# Side-chain edits in a minibinder against a Neisseria DUF600 protein

The target was a DUF600 family protein from Neisseria, possibly a single domain of it.

Target sequence: MKKFITKLQKQYGLYLPKESSCINYYAQLFNGNSGYTIDFIVNEEVKWFGFGETPEIAADILDLLENIRNLPPFKGKEQWTHCHISLSDSGKFNIRFAYISEDDSWPNLFMRGISDLTEDEAENVYHVPREIWEERVRLKN

Starting binder sequence: QFIYQFRNKDGIEVEVDVTQRGDNTVVRVRLPRVPDDIDPDRIRVIVNVRVAGGLFDVKVRIIILPQ

The two are predicted to dock like this:
């Protein structure tokens, strides 16, 4: 377990763009599928690598996350489904995990569920259809 | 703009770029990683993009054709 975390930190640090203040790796891991996005902050603006230019190590990080997910204490039926890895230009490294079901997940919504959004956030920030947001909030309560 | 990489249970990775350019939503798709034991010519990728009121709902399905 600790060996995988150390390896992940080393590999992630190799791709910090020099002009960026922070790089973020967001992963969503569900049974039967997974996905990730990686962005970085330059002058307070979110940027992505160009189409086809995402570092190849990004896929290797997903492999490592899948391995960690299958180790104690995470091995079992209710494993985390979201992960956020961040590295700042000051060298601060952070990794966080969250359990958010696939049905409560939304594109561009990381580390939070649809059911965690306020009405304003759902409508004006993430553009979740009102009936979907209302249903997810109802099911939470 | 939104770029997302999806990976299925077979290890096939699909990169999707959704970019709004004026009135058009432009979707670009590529396969950055395919396992060595899978013939790329058997792979079909279906990308569903739903745009309603400025919302993007992107779903990826990967099909491996029988030989």
């Amino acid at each position: 377990m600790k060996k995988f975390i150390t390896k992940l930190q080393k590999q992630y640090g190799l791709y910090l763009p020099k002009e960026s203040s922070c790089i973020n790796y967001y992963a969503q891991l569900f049974n039967g599928n997974s996905g990730y996005t990686i962005d970085f902050i330059v002058n307070e603006e979110v940027k992505w690598f160009g189409f086809g230019e995402t570092p190849e190590i990004a896929a290797d990080i997903l492999d490592l996350l899948e391995n960690i997910r299958n180790l104690p204490p995470f091995k079992g039926k209710e494993q985390w489904t979201h992960c956020h890895i961040s590295l700042s230009d000051s060298g601060k490294f952070n990794i966080r995990f969250a359990y958010i079901s696939e049905d409560d997940s939304w594109p561009n919504l990381f580390m939070r569920g649809i059911s965690d959004l306020t009405e304003d956030e759902a409508e004006n920030v993430y553009h979740v259809p009102r009936e979907i947001w209302e249903e997810r909030v109802r099911l939470k309560n | 703009q939104f770029i997302y990489q999806f990976r299925n249970k077979d290890g096939i990775e699909v990169e999707v770029d959704v970019t709004q350019r004026g009135d058009n939503t432009v979707v670009r798709v590529r396969l950055p990683r395919v396992p060595d034991d899978i013939d790329p010519d058997r792979i079909r990728v279906i990308v569903n993009v739903r745009v309603a009121g400025g919302l993007f709902d992107v779903k990826v399905r990967i099909i491996i054709l029988p030989q």

All structures and changes in binding described here were computed, and none was measured.

## The binder's first strand and the surrounding sheet

The first design carried F2T+R30V, in strands 1 and 3. The starting binder could not be placed reliably on the target, so neither original residue had known contacts. Following these edits, the binder was predicted to bind less tightly. Its placement remained uncertain, leaving no structural explanation, and the starting binder stayed as the parent sequence.

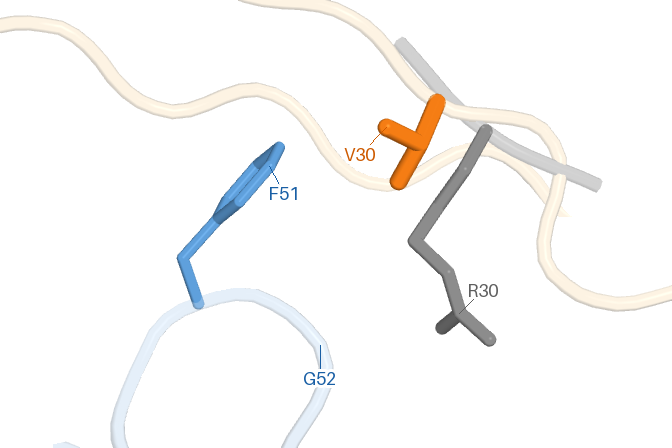
The R30V site is shown with target F51 and G52, with the old side chain in gray, the new one in orange and target residues in blue. The close-ups each come from a single predicted structure, whose polar contacts are dashed; some don't hold up in repeat predictions, and the text doesn't count them.

Y4L+L55S replaced a strand 1 tyrosine and a strand 5 leucine, whose partners were likewise unknown. With this pair, modelled binding got worse. Both edits reduced side-chain size, but no dependable complex emerged to show why that mattered.

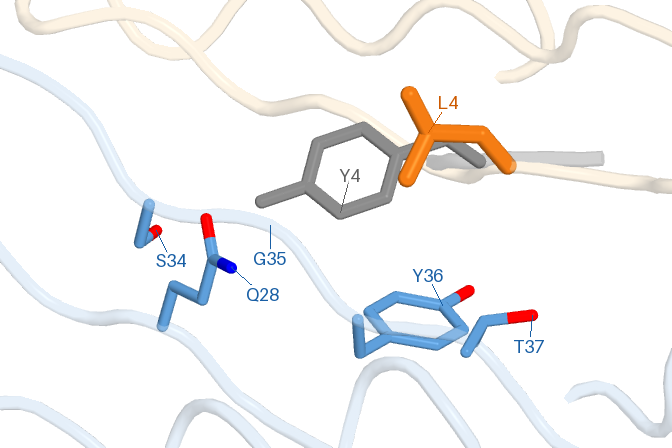
Y4L is shown with target Q28, S34, G35, Y36 and T37.

F2Y+Y4F added a hydroxyl to one strand 1 ring and removed it from another, again at positions with no assigned contacts. In the model, these edits left the binder better at binding the target, and the design became the parent sequence. The complex was now defined: binder F4 lay against target Q28, G35, Y36 and T37, while binder Y2 grazed target P107 and N108. A plain phenyl ring may suit that strand surface because it has no hydroxyl to bury, although this design did not separate the edits.

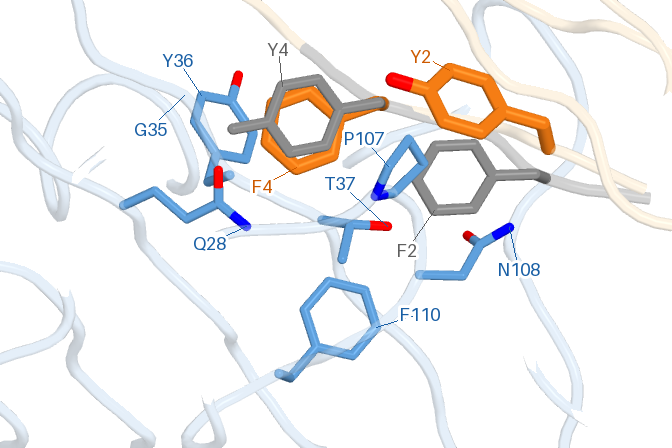
Y4F and F2Y are shown with target Q28, G35, Y36, T37, P107, N108 and F110.

Q5E+V58A altered strands 1 and 5. Binder Q5 had paired its backbone with target Y36, rested against that residue and hydrogen-bonded to target T54; binder V58 had only brushed target P107. For this design, predicted binding was far lower, and the binder lost its defined position. A negative charge may be poorly tolerated beside target Y36, or the smaller alanine may have weakened the binder's fold.

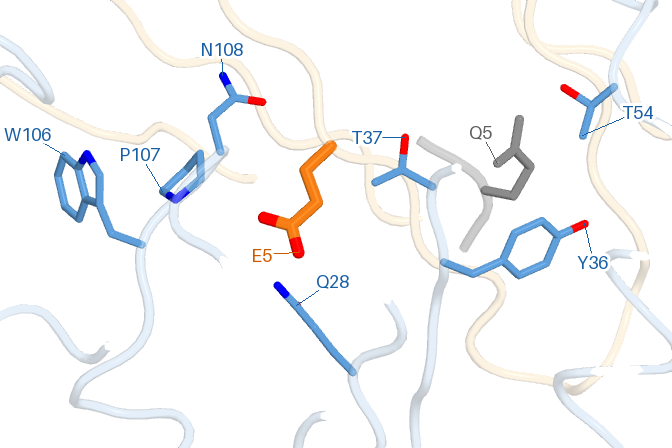
Q5E is overlaid on the parent's pose, with target Q28, Y36, T37, T54, W106, P107 and N108.

Q5H+T25V changed the same glutamine beside target Y36 and T54, along with a strand 3 threonine that had no consistent target contact. The computed result was a large improvement in binding, and both edits entered the parent sequence. Binder H5 kept the backbone pairing, and now both hydrogen-bonded to and packed against target Y36 and T54. Its imidazole plausibly offers a flat surface while retaining polar bonding. Valine favors β-strands, however, so T25V may also have helped.

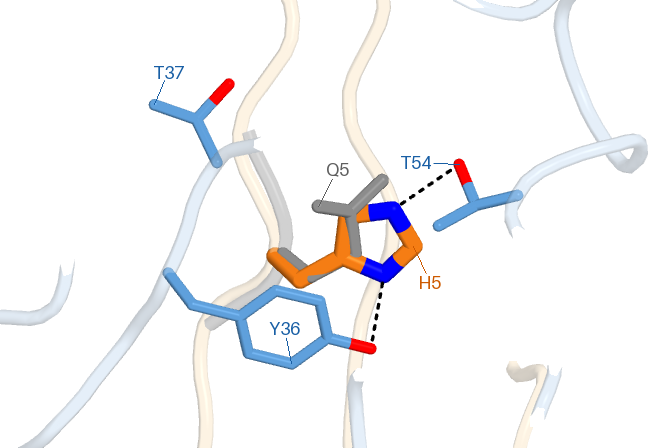
Q5H is shown with target Y36, T37 and T54.

## The target loops around F51 and P107

E15V+G54S removed a strand 2 glutamate that had leaned on target F51 and hydrogen-bonded to the backbone of target G52. Binder G54, in a loop, had no regular partner on the target. Following these edits, the binder was expected to bind far less tightly, and it could no longer be positioned with confidence. Valine's side chain cannot make the glutamate's hydrogen bond, and serine may have strained a turn suited to glycine.

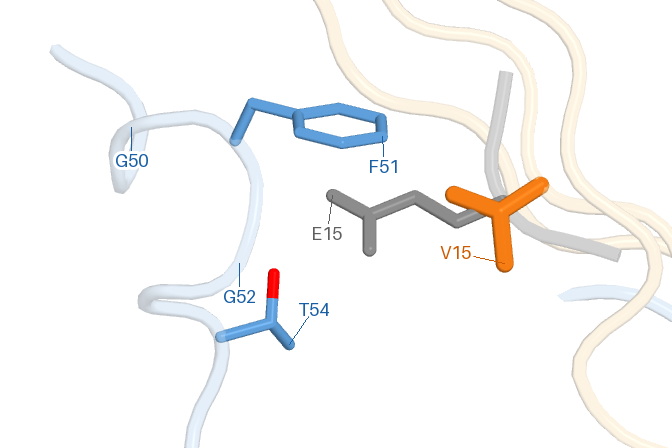
E15V is shown with target G50, F51, G52 and T54.

V29F+D57Y introduced aromatic rings where binder V29 had skimmed target F51 and binder D57 had rested on target P107. Here, predicted binding got worse. Binder F29 still made only slight contact, while binder Y57 lay against target W106 and P107 and hydrogen-bonded to the backbone of target Y126. Elsewhere, binder Y2 gained a hydrogen bond to target N108, and binder I3 shifted from target W48 to F51. The added bulk may have disturbed the seating of strand 1, though the contacts did not clearly explain the loss.

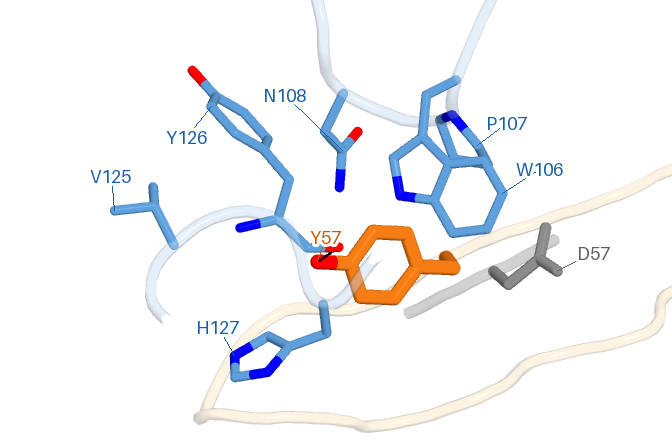
D57Y is shown with target W106, P107, N108, V125, Y126 and H127.

## The paired strands and the acidic helix

F6A trimmed a strand 1 phenylalanine that had made only glancing contact with target S34 and G35. In the model, the edit appeared to leave the binder better at binding, and it was carried into the parent sequence. Binder A6 touched the same residues just as lightly, but binder Y2 now met target T37, binder R50 hydrogen-bonded to the backbone of target H127, and binder D57 hydrogen-bonded to target N108. Removing a bulky, little-used ring probably let the sheet settle more favorably.

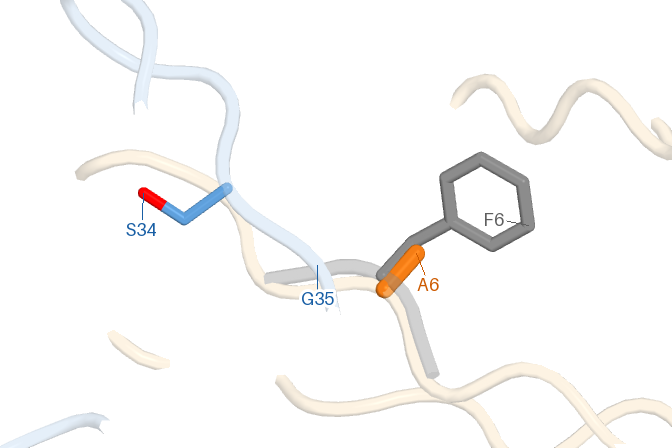
F6A is shown with target S34 and G35.

Q1S+I3F changed the binder's N-terminus. Binder Q1 had grazed target W48, while binder I3 had packed against it and made a backbone hydrogen bond to target T37. For these edits, computed binding was far lower, with no reliable arrangement of the complex. Phenylalanine may have been too large beside target W48, but an effect of Q1S could not be excluded.

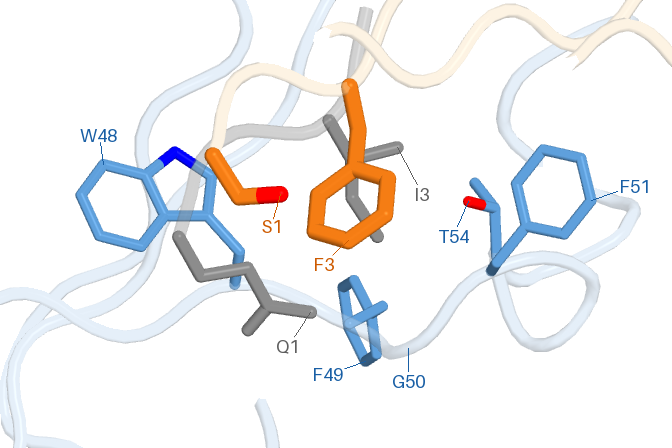
I3F and Q1S are shown with target W48, F49, G50, F51 and T54.

R7E+R33E reversed two charges. Binder R7 had formed salt bridges with target D63 and E66, lain along L62, hydrogen-bonded to the A59 backbone and paired its own backbone with S34. Binder R33, in a loop, had formed salt bridges with target D60 and D63. The predicted result was a large loss of binding, and the binder's placement became uncertain. The glutamates were probably repelled by the acidic helix that the arginines had complemented.

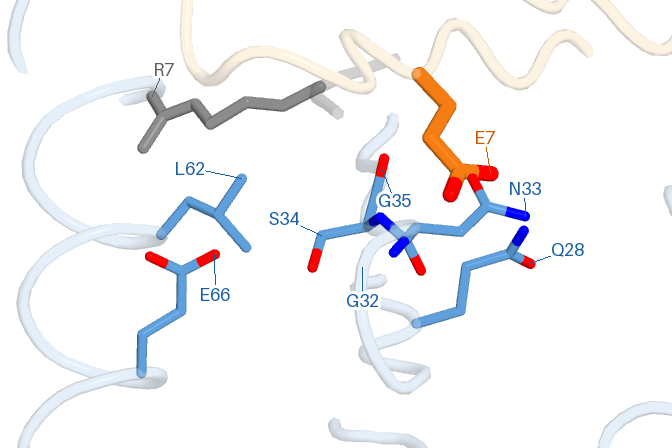
R7E is overlaid on the parent's pose, with target Q28, G32, N33, S34, G35, L62 and E66.

R7E+L55V repeated the reversal at position 7, kept binder R33, and shortened a strand 5 leucine that had sat against target N108 and Y126. Following these edits, the binder was again predicted to bind far less tightly, without a dependable position. The shared R7E edit was the likeliest cause in both designs, although it was never tested alone.

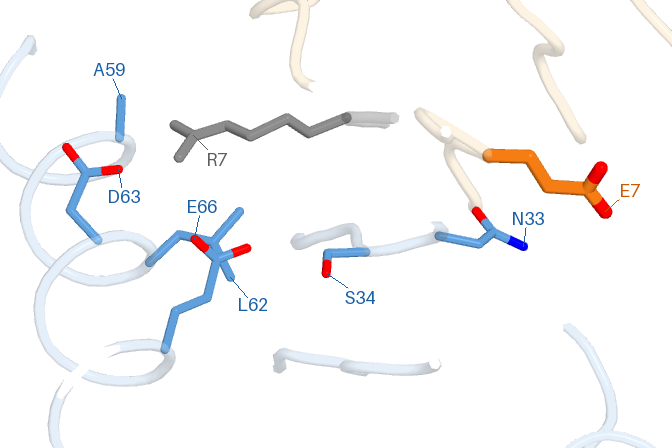
R7E is overlaid on the parent's pose, with target N33, S34, A59, L62, D63 and E66.

## Aromatic contacts across the sheet

Y2H+F4H put histidines where binder Y2 had contacted target T37 and W48 and binder F4 had covered target Q28, G35 and Y36. With this pair, modelled binding got much worse. Binder H2 kept target T37 and hydrogen-bonded to N108, but binder H4 merely brushed target Y36. Binder I3 lost its hold on target T37 and W48 and moved onto F51, while binder L55 gained contact with target H127. The smaller, more polar rings apparently failed to keep strand 1 seated.

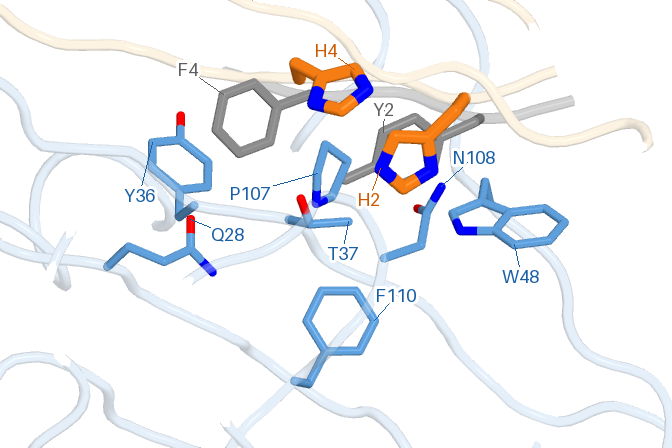
Y2H and F4H are shown with target Q28, Y36, T37, W48, P107, N108 and F110.

F4L changed only the ring lying over target Q28, G35 and Y36. In the model, it left the binder far worse at binding. Binder L4 retained just a light touch on target Y36, binder Y2 slid from target T37 to N108, and binder L55 lost target N108. Hydrophobicity alone thus seemed insufficient: the shallow surface at target G35 probably needs a broad, flat ring.

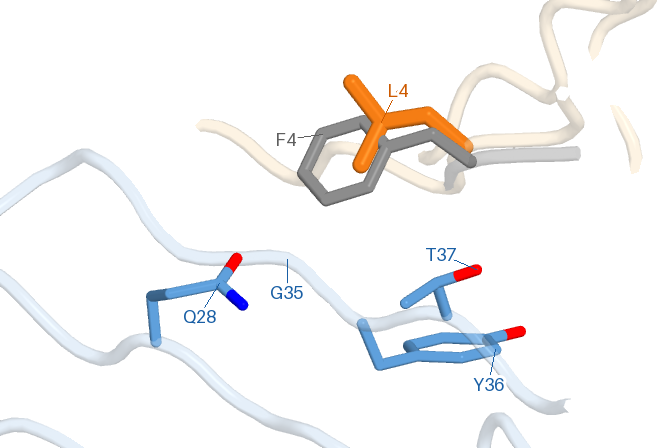
F4L is shown with target Q28, G35, Y36 and T37.

E15M replaced the glutamate that had contacted target F51 and the G52 backbone with an uncharged side chain of similar length. For this edit, predicted binding was far lower, and no trustworthy complex was obtained. Methionine could in principle pack against an aromatic ring, so this result, together with the E15V design, suggested that the hydrogen bond to target G52 mattered.

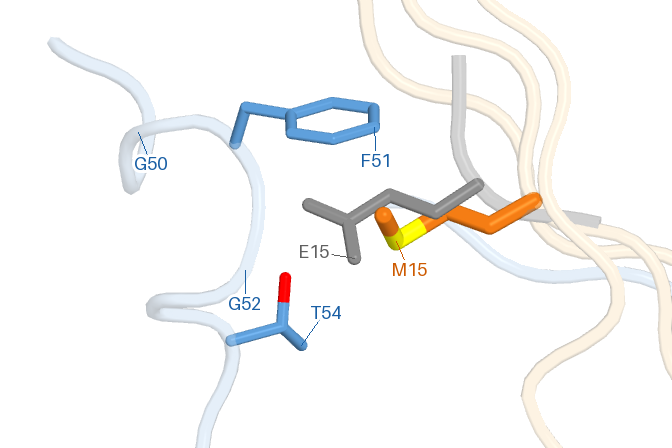
E15M is shown with target G50, F51, G52 and T54.

Q1F+A52Y enlarged binder Q1, which had skimmed target W48, and binder A52, which had rested against target H127 from strand 4. The computed result was a large loss of binding. The new rings packed against those same partners, and binder Y2 and L55 gained target N108 and H127, respectively. However, binder Y2 lost target W48, and binder F4 lost target G35 and Y36. Bulk at the edges may have pried the central strand out of place.

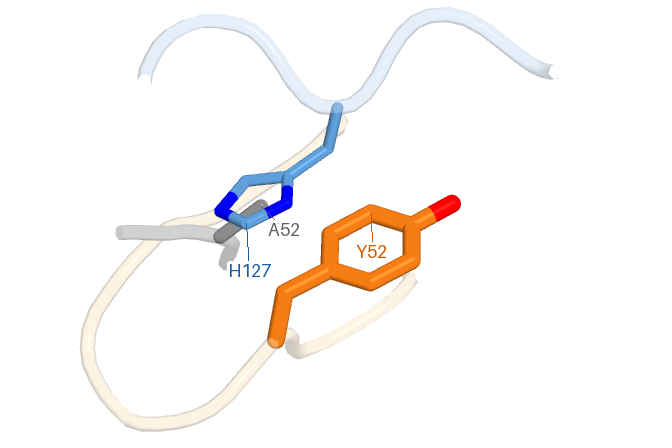
A52Y is shown with target H127.

Y2F removed only the hydroxyl from the binder tyrosine beside target T37 and W48. Following this edit, the binder was predicted to bind far less tightly. Binder F2 kept those contacts and added target F110. Farther away, hydrogen bonds from binder R50 to target H127 and from binder D57 to target N108 disappeared, as did the contact of binder K59 with target P107. The hydroxyl had shown no hydrogen bond to the target in the parent sequence, so its benefit may have been indirect, through the binder's orientation.

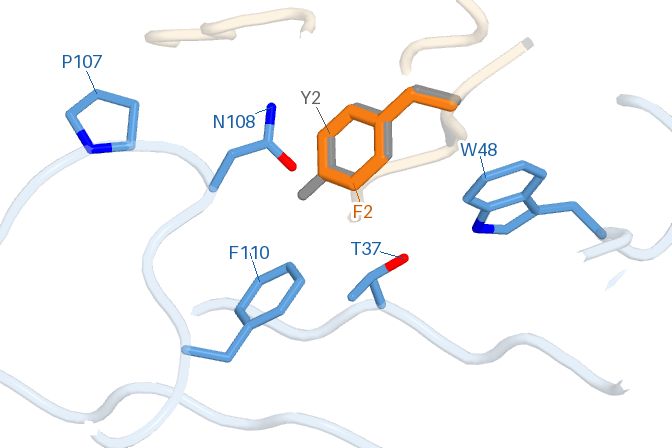
Y2F is shown with target T37, W48, P107, N108 and F110.

## The interface as a whole

The best design carried F2Y+Y4F+Q5H+F6A+T25V. It was predicted to bind far better than the starting binder, through a confidently modelled interface.

Final binder sequence: QYIFHARNKDGIEVEVDVTQRGDNVVVRVRLPRVPDDIDPDRIRVIVNVRVAGGLFDVKVRIIILPQ

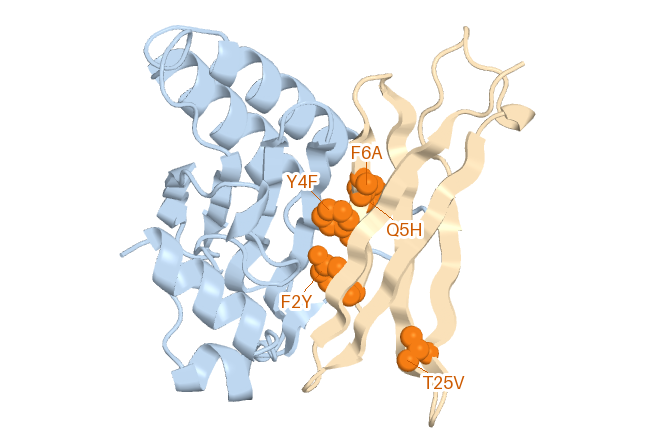
The final complex is shown with the target in pale blue, the binder in pale orange and side chains that differ from the start as orange spheres.

The predictions favored a binder whose first strand paired with target S34 to T37. Along that strand, they preferred tyrosine at position 2, a moderately sized isoleucine at 3 against target W48, phenylalanine at 4 over target G35, a hydrogen-bonding histidine at 5 beside target Y36 and T54, and a small residue at 6. They also favored arginines at binder positions 7 and 33 facing the acidic helix, and glutamate at 15 reaching the target G52 backbone. Binder R50, A52, L55, D57 and K59 supported the interface around target P107 and H127. Single edits backed the preferences at positions 2, 4, 6 and 15; the rest depended on paired edits or contacts alone.

The predictions disfavored acidic residues at binder positions 5, 7 and 33, nonpolar residues at 15, smaller side chains at 4, and loss of the hydroxyl at 2. Designs that added aromatic bulk at positions 1, 3, 29, 52 or 57 also had weaker predicted binding, even when the new rings made contacts of their own.